# Nanobody substitutions against a putative restriction endonuclease domain-containing protein

The starting design was a nanobody (VHH) modelled against a bacterial putative restriction endonuclease domain-containing protein. All structures were predicted, and every outcome reflects a computed assessment of the interface rather than a measured affinity.

Target sequence: MGERAIVSAQDPIRLGPHSEPQPDVALLRPRPDFYASAHPGPEDVLLIVEVAETSADYDRTVKIPLYARHGIPEAWLVDLAEERVEIYRQPGPEGYREIHIARRGDMVSPALVPGLAVAIEEILG

Starting binder: QVQLQESGGGLVQAGGSLRLSCAASAADFRLYAMGWYRQAPGKERAAAAAAYADGVTVAADSVKGRFTISRDNAKNTVYLQMNSLKPEDTAVYYCAAAKLFTSTGPYWGQGTQVTVSS

The two are predicted to dock like this:
Amino acid sequence: MGERAIVSAQDPIRLGPHSEPQPDVALLRPRPDFYASAHPGPEDVLLIVEVAETSADYDRTVKIPLYARHGIPEAWLVDLAEERVEIYRQPGPEGYREIHIARRGDMVSPALVPGLAVAIEEILG
Amino acid sequence: QVQLQESGGGLVQAGGSLRLSCAASAADFRLYAMGWYRQAPGKERAAAAAAYADGVTVAADSVKGRFTISRDNAKNTVYLQMNSLKPEDTAVYYCAAAKLFTSTGPYWGQGTQVTVSS
Repeated sequence: MGERAIVSAQDPIRLGPHSEPQPDVALLRPRPDFYASAHPGPEDVLLIVEVAETSADYDRTVKIPLYARHGIPEAWLVDLAEERVEIYRQPGPEGYREIHIARRGDMVSPALVPGLAVAIEEILG
Repeated sequence: QVQLQESGGGLVQAGGSLRLSCAASAADFRLYAMGWYRQAPGKERAAAAAAYADGVTVAADSVKGRFTISRDNAKNTVYLQMNSLKPEDTAVYYCAAAKLFTSTGPYWGQGTQVTVSS
């Protein structure tokens, strides 16, 4: 039962005909077609990570709700200025229904990739 | 520009095995995702297996456990080991390469015929 994930860095994800954001990091399902014919869609995404130094308010008010409306199962906003990671889960049309804050000293796993344990200290640097 | 050349196809009895090879002409081969697609008569081309640049491999459910993909970056070659072949595996098998999430590719080989007789 090894859930393996493909890492995508700053590559497009097709959310709809008019929306193809390029998140800083995405974890994707491995597919036997290796995405040769089309960009990943929401059904392919396990996690999106956005890293913000000065853009956290924009990410929080624009990008995170966008991901929720398109059913992205989990998003992390890495707020470097506030030294924290905001973890968003359970997407819906009005946003994510679960929001958790993680800080240095915490270990977090994406809900769909539980074998991947990430030390928040390593993300924040 | 990447050129791909498949080999190893042929006629085989049901239950038998074949190993397909695909030689790639790419200086940056290790950056490509590589895979095999197949097209049976009257059907659309379908993915069979992929070997990602980072070493992750995956096979389609229809061939899982029977087909194994591998790659040798030193030889710029990807392989498909096909075991326990069935008549429904009869198809033209195409090697494919792409750099993920870019407009680079996909590149396709010419295809090699695999025919499995009962």

Numbering is sequential along each chain and does not follow an antibody scheme.

The binder sat against a target loop running from P30 to A36. Target F34 was surrounded by binder A33, A50, Y52, A96, A98 and L100, while target P32 lay against binder A47, A50, V58 and A60. Binder Y37 and Y52 hydrogen-bonded to the backbone of target D33 and R31, respectively. In CDR3, F101 reached a neighboring patch around target S8 and D11.

Each mutant was made from, and compared with, the best design so far, called the reference.

## G35K/F101E

Binder G35, in CDR1, only grazed target F34, whereas F101 packed against target S8, D11, L28, Y35 and P40. With lysine and glutamate in their places, the mutant ranked far worse and had no reliable pose. Lysine may have crowded target F34, and glutamate may have been repelled by target D11, but the effects could not be separated.

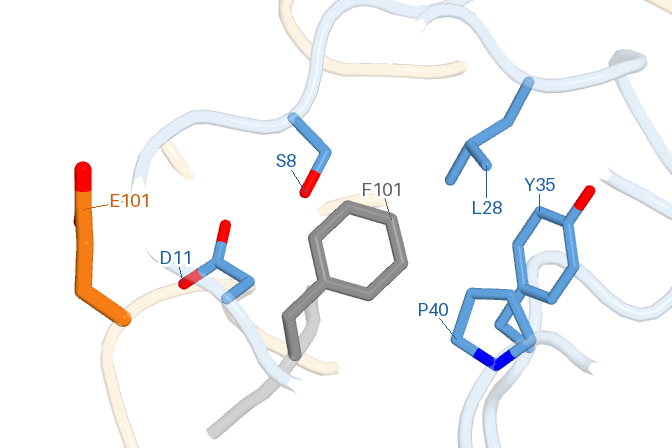
F101E superposed on the reference pose near target S8, D11, L28, Y35 and P40, with the old side chain gray, the new one orange and target residues blue, as in all close-ups. The close-ups each come from a single predicted structure, whose polar contacts are dashed; the text follows the consensus of the predictions, so the two can differ.

## V58A

V58, in CDR2, lay across target P30, R31 and P32. Shortening it to alanine was computed to be strongly unfavorable, and the binder could no longer be placed with confidence. Proline rings offer nonpolar surface, which the branched valine probably covered better than a lone methyl group could.

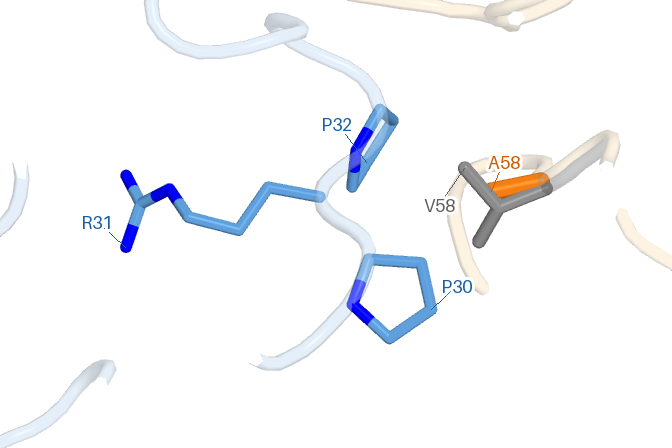
V58A superposed on the reference pose beside target P30, R31 and P32.

## D54N

D54, also in CDR2, made only marginal contact with target I6. Asparagine, similar in size but uncharged, ranked far worse and gave no dependable pose. The sparse contacts of the aspartate did not explain so large an effect.

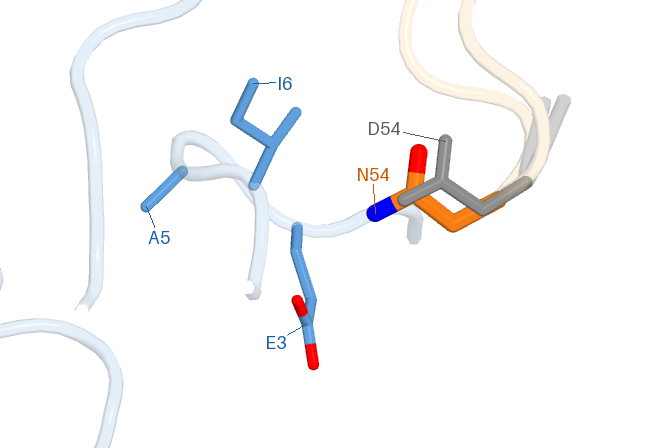
D54N near target E3, A5 and I6.

## G35A

This substitution added a methyl group to binder G35, at the edge of target F34. The change was computed to be highly unfavorable, leaving the pose uncertain. The absence of a side chain here may have been what let the target loop settle against the binder.

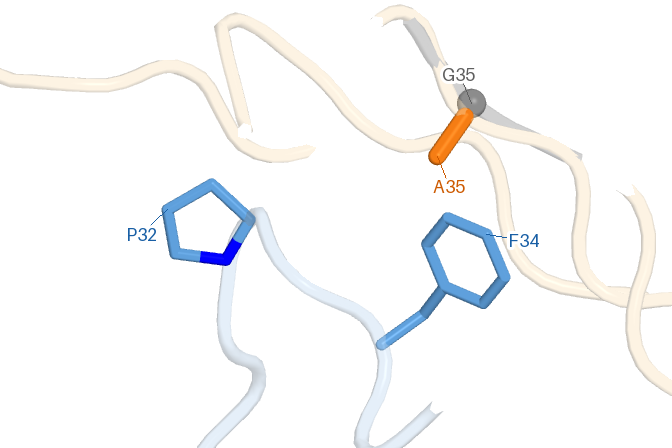
G35A superposed on the reference pose next to target P32 and F34.

## F101Q/T102Q

Glutamine replaced both F101, which covered the patch including target S8, D11 and Y35, and T102, which had no steady target contact. The mutant ranked better and became the reference.

Q101 only brushed target A9 and D11, but the backbone of Q102 hydrogen-bonded to D11. Binder L100 moved from target F34 to Y35, and binder V56 lost its packing on target R4. CDR3 appeared to have traded aromatic packing for a polar attachment, although neither substitution could be credited alone.

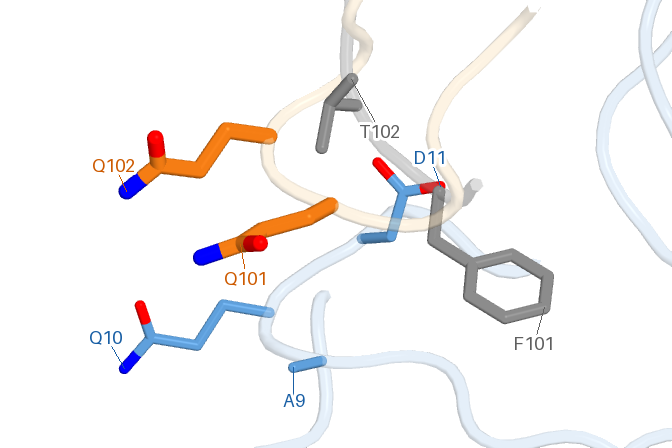
F101Q/T102Q near target A9, Q10 and D11, with the earlier binder superposed on the mutant's pose.

## D54W

In the new reference, binder D54 lightly touched target A5 and I6. Tryptophan at this position ranked far worse, and no convincing pose emerged. Since both a small amide and a large aromatic had fared poorly, the aspartate itself may have mattered, perhaps through its charge or the shape of the CDR2 turn.

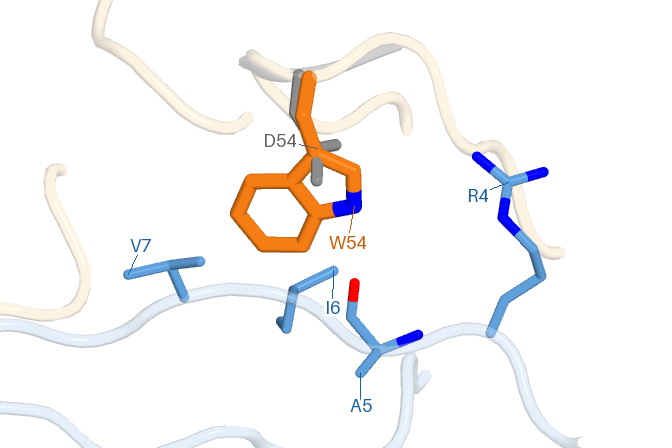
D54W superposed on the reference pose near target R4, A5, I6 and V7.

## Y52M/P106G

Binder Y52 packed against target I6, P30 and F34 and hydrogen-bonded to the R31 backbone, while P106 in CDR3 rested on target A36. Replacing them with methionine and glycine was computed to be strongly unfavorable, with no trustworthy pose. Methionine lacks the ring and hydroxyl of tyrosine, and glycine could have loosened CDR3. Either loss might have been responsible.

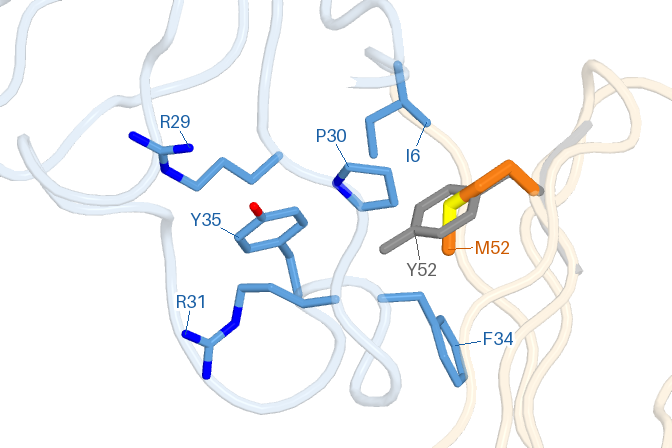
Y52M superposed on the reference pose among target I6, P30, R31 and F34.

## V56T

V56, in CDR2, packed on target I6 and P30. Its exchange for threonine was computed to be favorable and was carried forward. T56 kept the same packing, and elsewhere binder Q102 gained a hydrogen bond to target Q10. Threonine retains the branched shape of valine while adding a hydroxyl, which may have suited the rim of the interface, though the local contacts did not establish a cause.

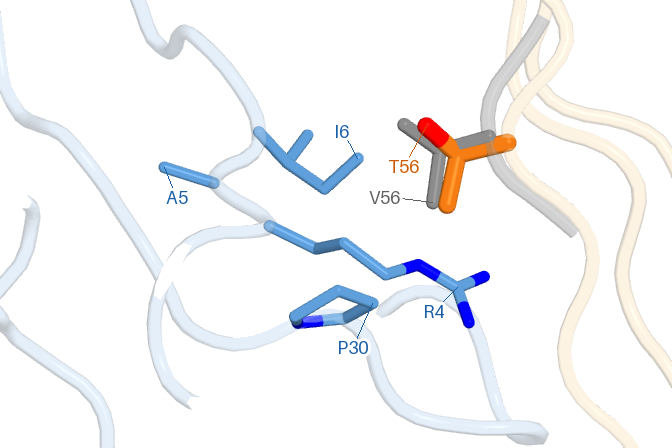
V56T beside target R4, A5, I6 and P30.

## M34F/G35Y

Binder M34 and G35 each made only glancing contact with target F34. With aromatic residues at both positions, the mutant ranked far worse and lacked a credible pose. Tyrosine probably overfilled a space where even alanine had been unfavorable, and the separate effect of M34F remained unknown.

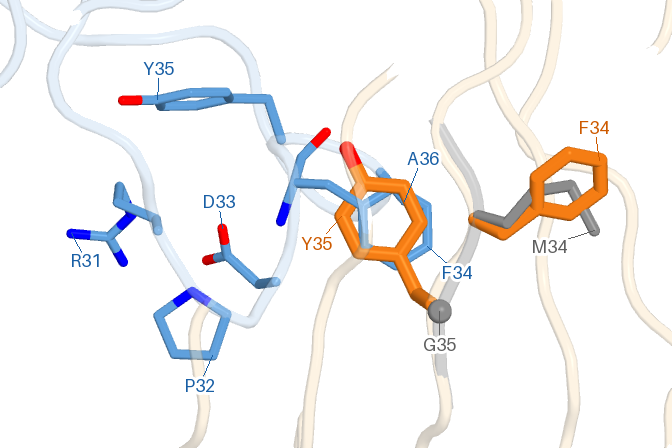
M34F/G35Y superposed on the reference pose against the target loop from R31 to A36.

## D54W/L100I

Binder D54 lay at the fringe of target A5 and I6. L100 packed on target I6, S8 and Y35 and shared a backbone hydrogen bond with A9. The paired change to tryptophan and isoleucine was computed to be highly unfavorable, and the pose was unresolved. D54W alone had done the same to an earlier reference, so the result said little about isoleucine.

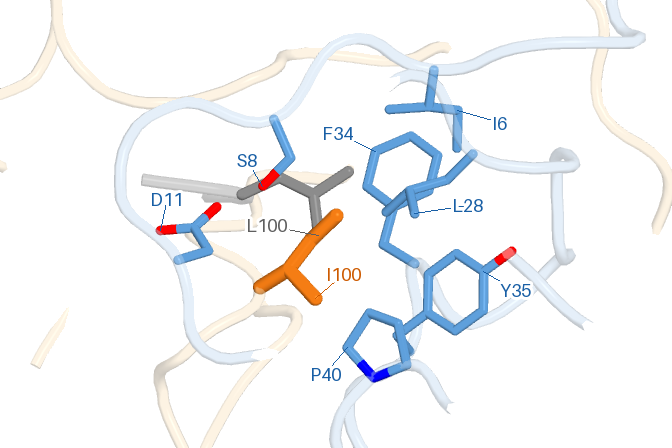
L100I near target I6, S8, F34 and Y35.

## Q102S

Binder Q102 hydrogen-bonded to target Q10, including a link between the two backbones, and its backbone also bonded to D11. Serine ranked worse.

S102 held no steady contact with the target. Binder Q101 gained a hydrogen bond to the backbone of target A9, but L100 lost its own, and binder Y37 lost contact with target A36 and S37. The longer glutamine probably reached Q10 in a way that helped hold the neighboring backbone in place.

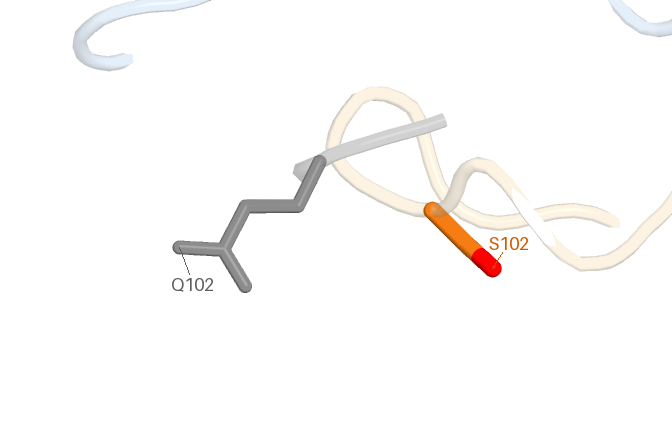
Q102S with the earlier binder superposed on the mutant's pose and no target residue near enough to be drawn.

## A98K

A98, at the base of CDR3, packed against target F34. The lysine mutant ranked better and became the reference. K98 preserved the F34 contact, added packing on target A36 and formed a salt bridge with target D11. Lysine likely suited the site because its hydrocarbon stem could lie along nonpolar residues while its charged tip reached the carboxylate.

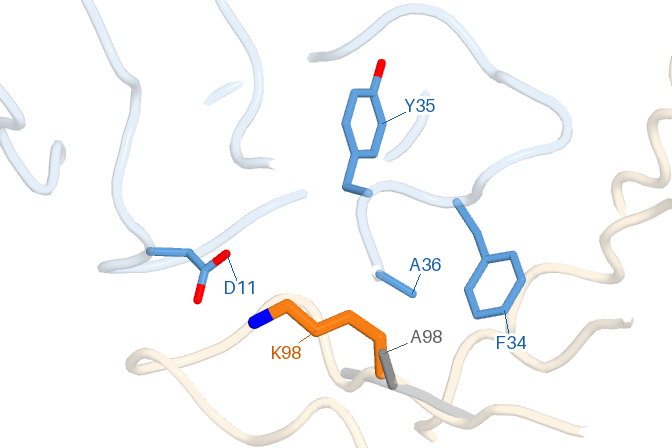
A98K among target D11, F34, Y35 and A36.

## G35S

Serine was placed at binder G35, which still barely met target F34. It was computed to be strongly unfavorable.

S35 packed on target F34 and hydrogen-bonded to the P32 backbone, and CDR3 gained contacts with target I6, D11 and Y35. However, binder Y37 lost its packing on target F34 and A36 and its hydrogen bond to S37. Even this small side chain seemed to shift the target loop, at a cost that the new contacts did not repay.

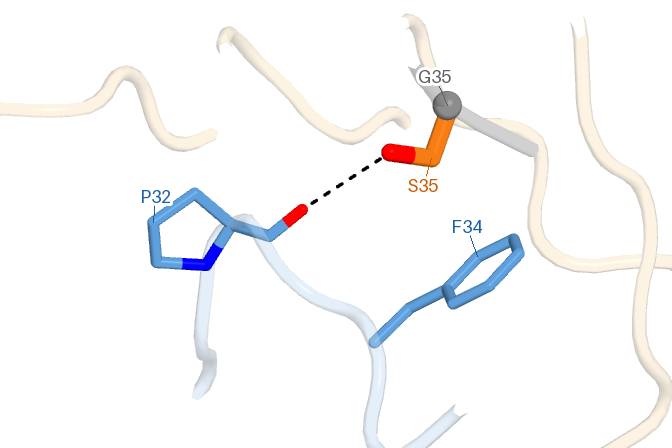
G35S next to target P32 and F34.

## G35R

Arginine was tried at the same binder glycine bordering target F34. This mutant ranked far worse. The binder adopted a different pose, in which R35 formed a salt bridge with target E94, outside the original site. The long side chain presumably could not fit the original arrangement.

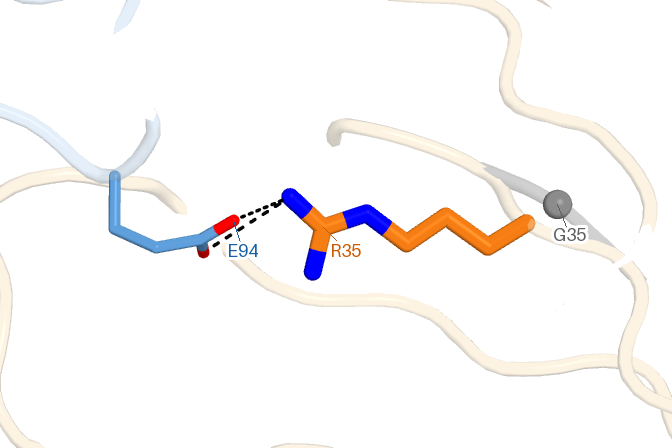
G35R with target E94, the earlier binder superposed on the mutant's pose.

## Y52A/Q102L

Binder Y52 contacted target I6, P30, F34 and the R31 backbone. Q102 shared backbone hydrogen bonds with target A9 and Q10 and made a further bond to Q10. Changing them to alanine and leucine ranked far worse, with no well-defined pose. Alanine removed the aromatic ring and its hydroxyl, and leucine removed the amide, so both parts of the interface may have suffered.

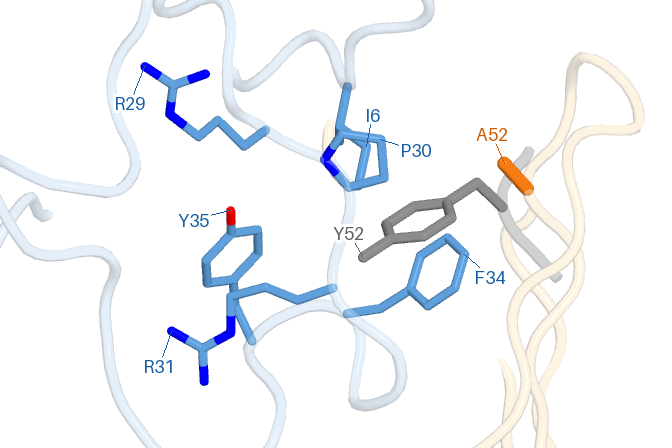
Y52A among target I6, P30, R31 and F34.

## G35D

Aspartate introduced a short, acidic side chain where binder G35 skimmed target F34. The substitution was computed to be highly unfavorable, and no reliable pose was found. Burying a charge may have added a penalty, but crowding was the simplest explanation across all the replacements at this position.

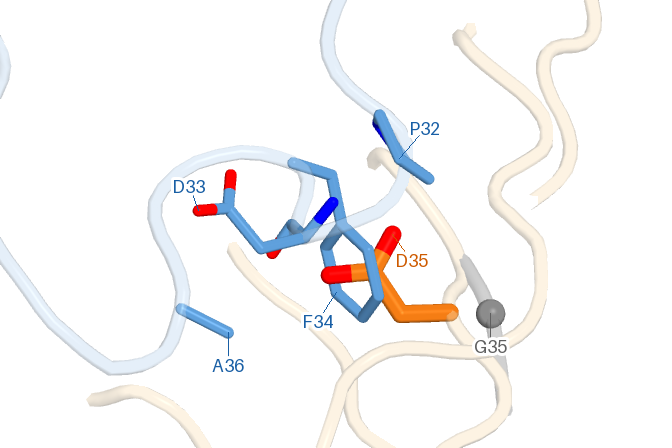
G35D superposed on the reference pose near target P32, D33, F34 and A36.

## A59V

A59, in CDR2, had only slight contact with target P32. The valine mutant ranked about the same, and the reference was retained. V59 touched P32 just as lightly, suggesting that the added bulk lay mostly outside the interface.

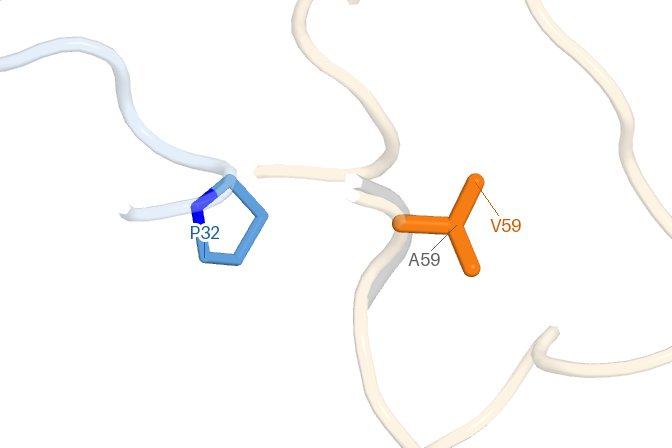
A59V beside target P32.

## K98Y

Binder K98 paired with target D11 and packed on F34 and A36. Tyrosine ranked far worse and left the binder without a dependable pose. It could not form the salt bridge, and because the small, uncharged alanine had been tolerated here, the bulk of the rigid ring probably mattered as well.

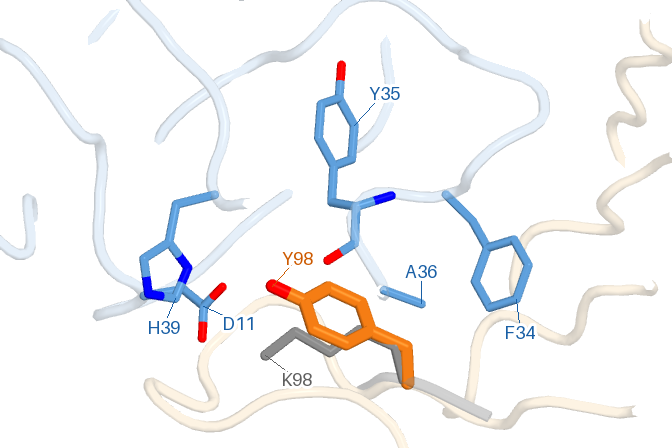
K98Y superposed on the reference pose near target D11, F34, Y35 and A36.

## Final design and what the target favors

The best design carried V56T/A98K/F101Q/T102Q. It ranked far better than the starting design, and its interface was predicted with confidence.

Final binder: QVQLQESGGGLVQAGGSLRLSCAASAADFRLYAMGWYRQAPGKERAAAAAAYADGTTVAADSVKGRFTISRDNAKNTVYLQMNSLKPEDTAVYYCAAKKLQQSTGPYWGQGTQVTVSS

The grip on the target loop from P30 to A36 was preserved and extended to S37. In this model, binder T56 also hydrogen-bonded to target R4, S103 bonded to target D11 and Q22, and W108 packed on target A36.

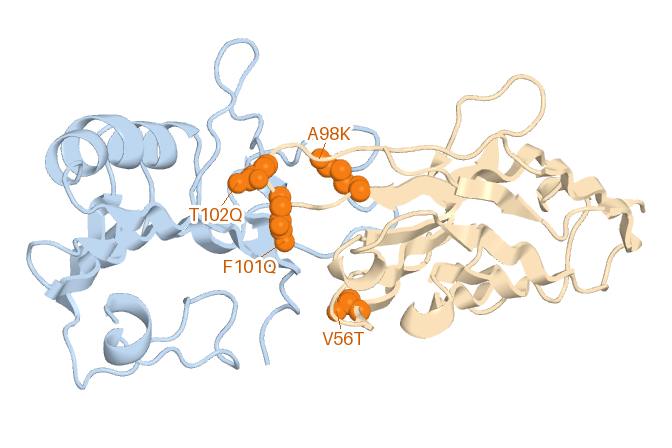
The final complex, with the target pale blue, the binder pale orange and the side chains that differ from the start as orange spheres.

The predictions favored a close, largely nonpolar fit around target P30, P32 and F34. On the binder, this meant glycine at 35 to leave room and valine at 58 to cover the prolines. Y37 and Y52 combined packing with hydrogen bonds to the target backbone, although Y37 was never varied and Y52 was changed only alongside other residues.

Around target A9, Q10 and D11, the predictions favored polar partners: a flexible, positively charged lysine at binder 98 and glutamine at 102, introduced together with Q101. In CDR2, threonine was preferred to valine at 56, aspartate was best retained at 54 despite its few contacts, and position 59 accepted alanine or valine.

The changes to avoid, by the same predictions, were adding a side chain at binder 35, replacing D54, shortening V58 or Q102, and placing tyrosine at 98. A new hydrogen bond or salt bridge was not enough when it came with a disturbed fit around target F34.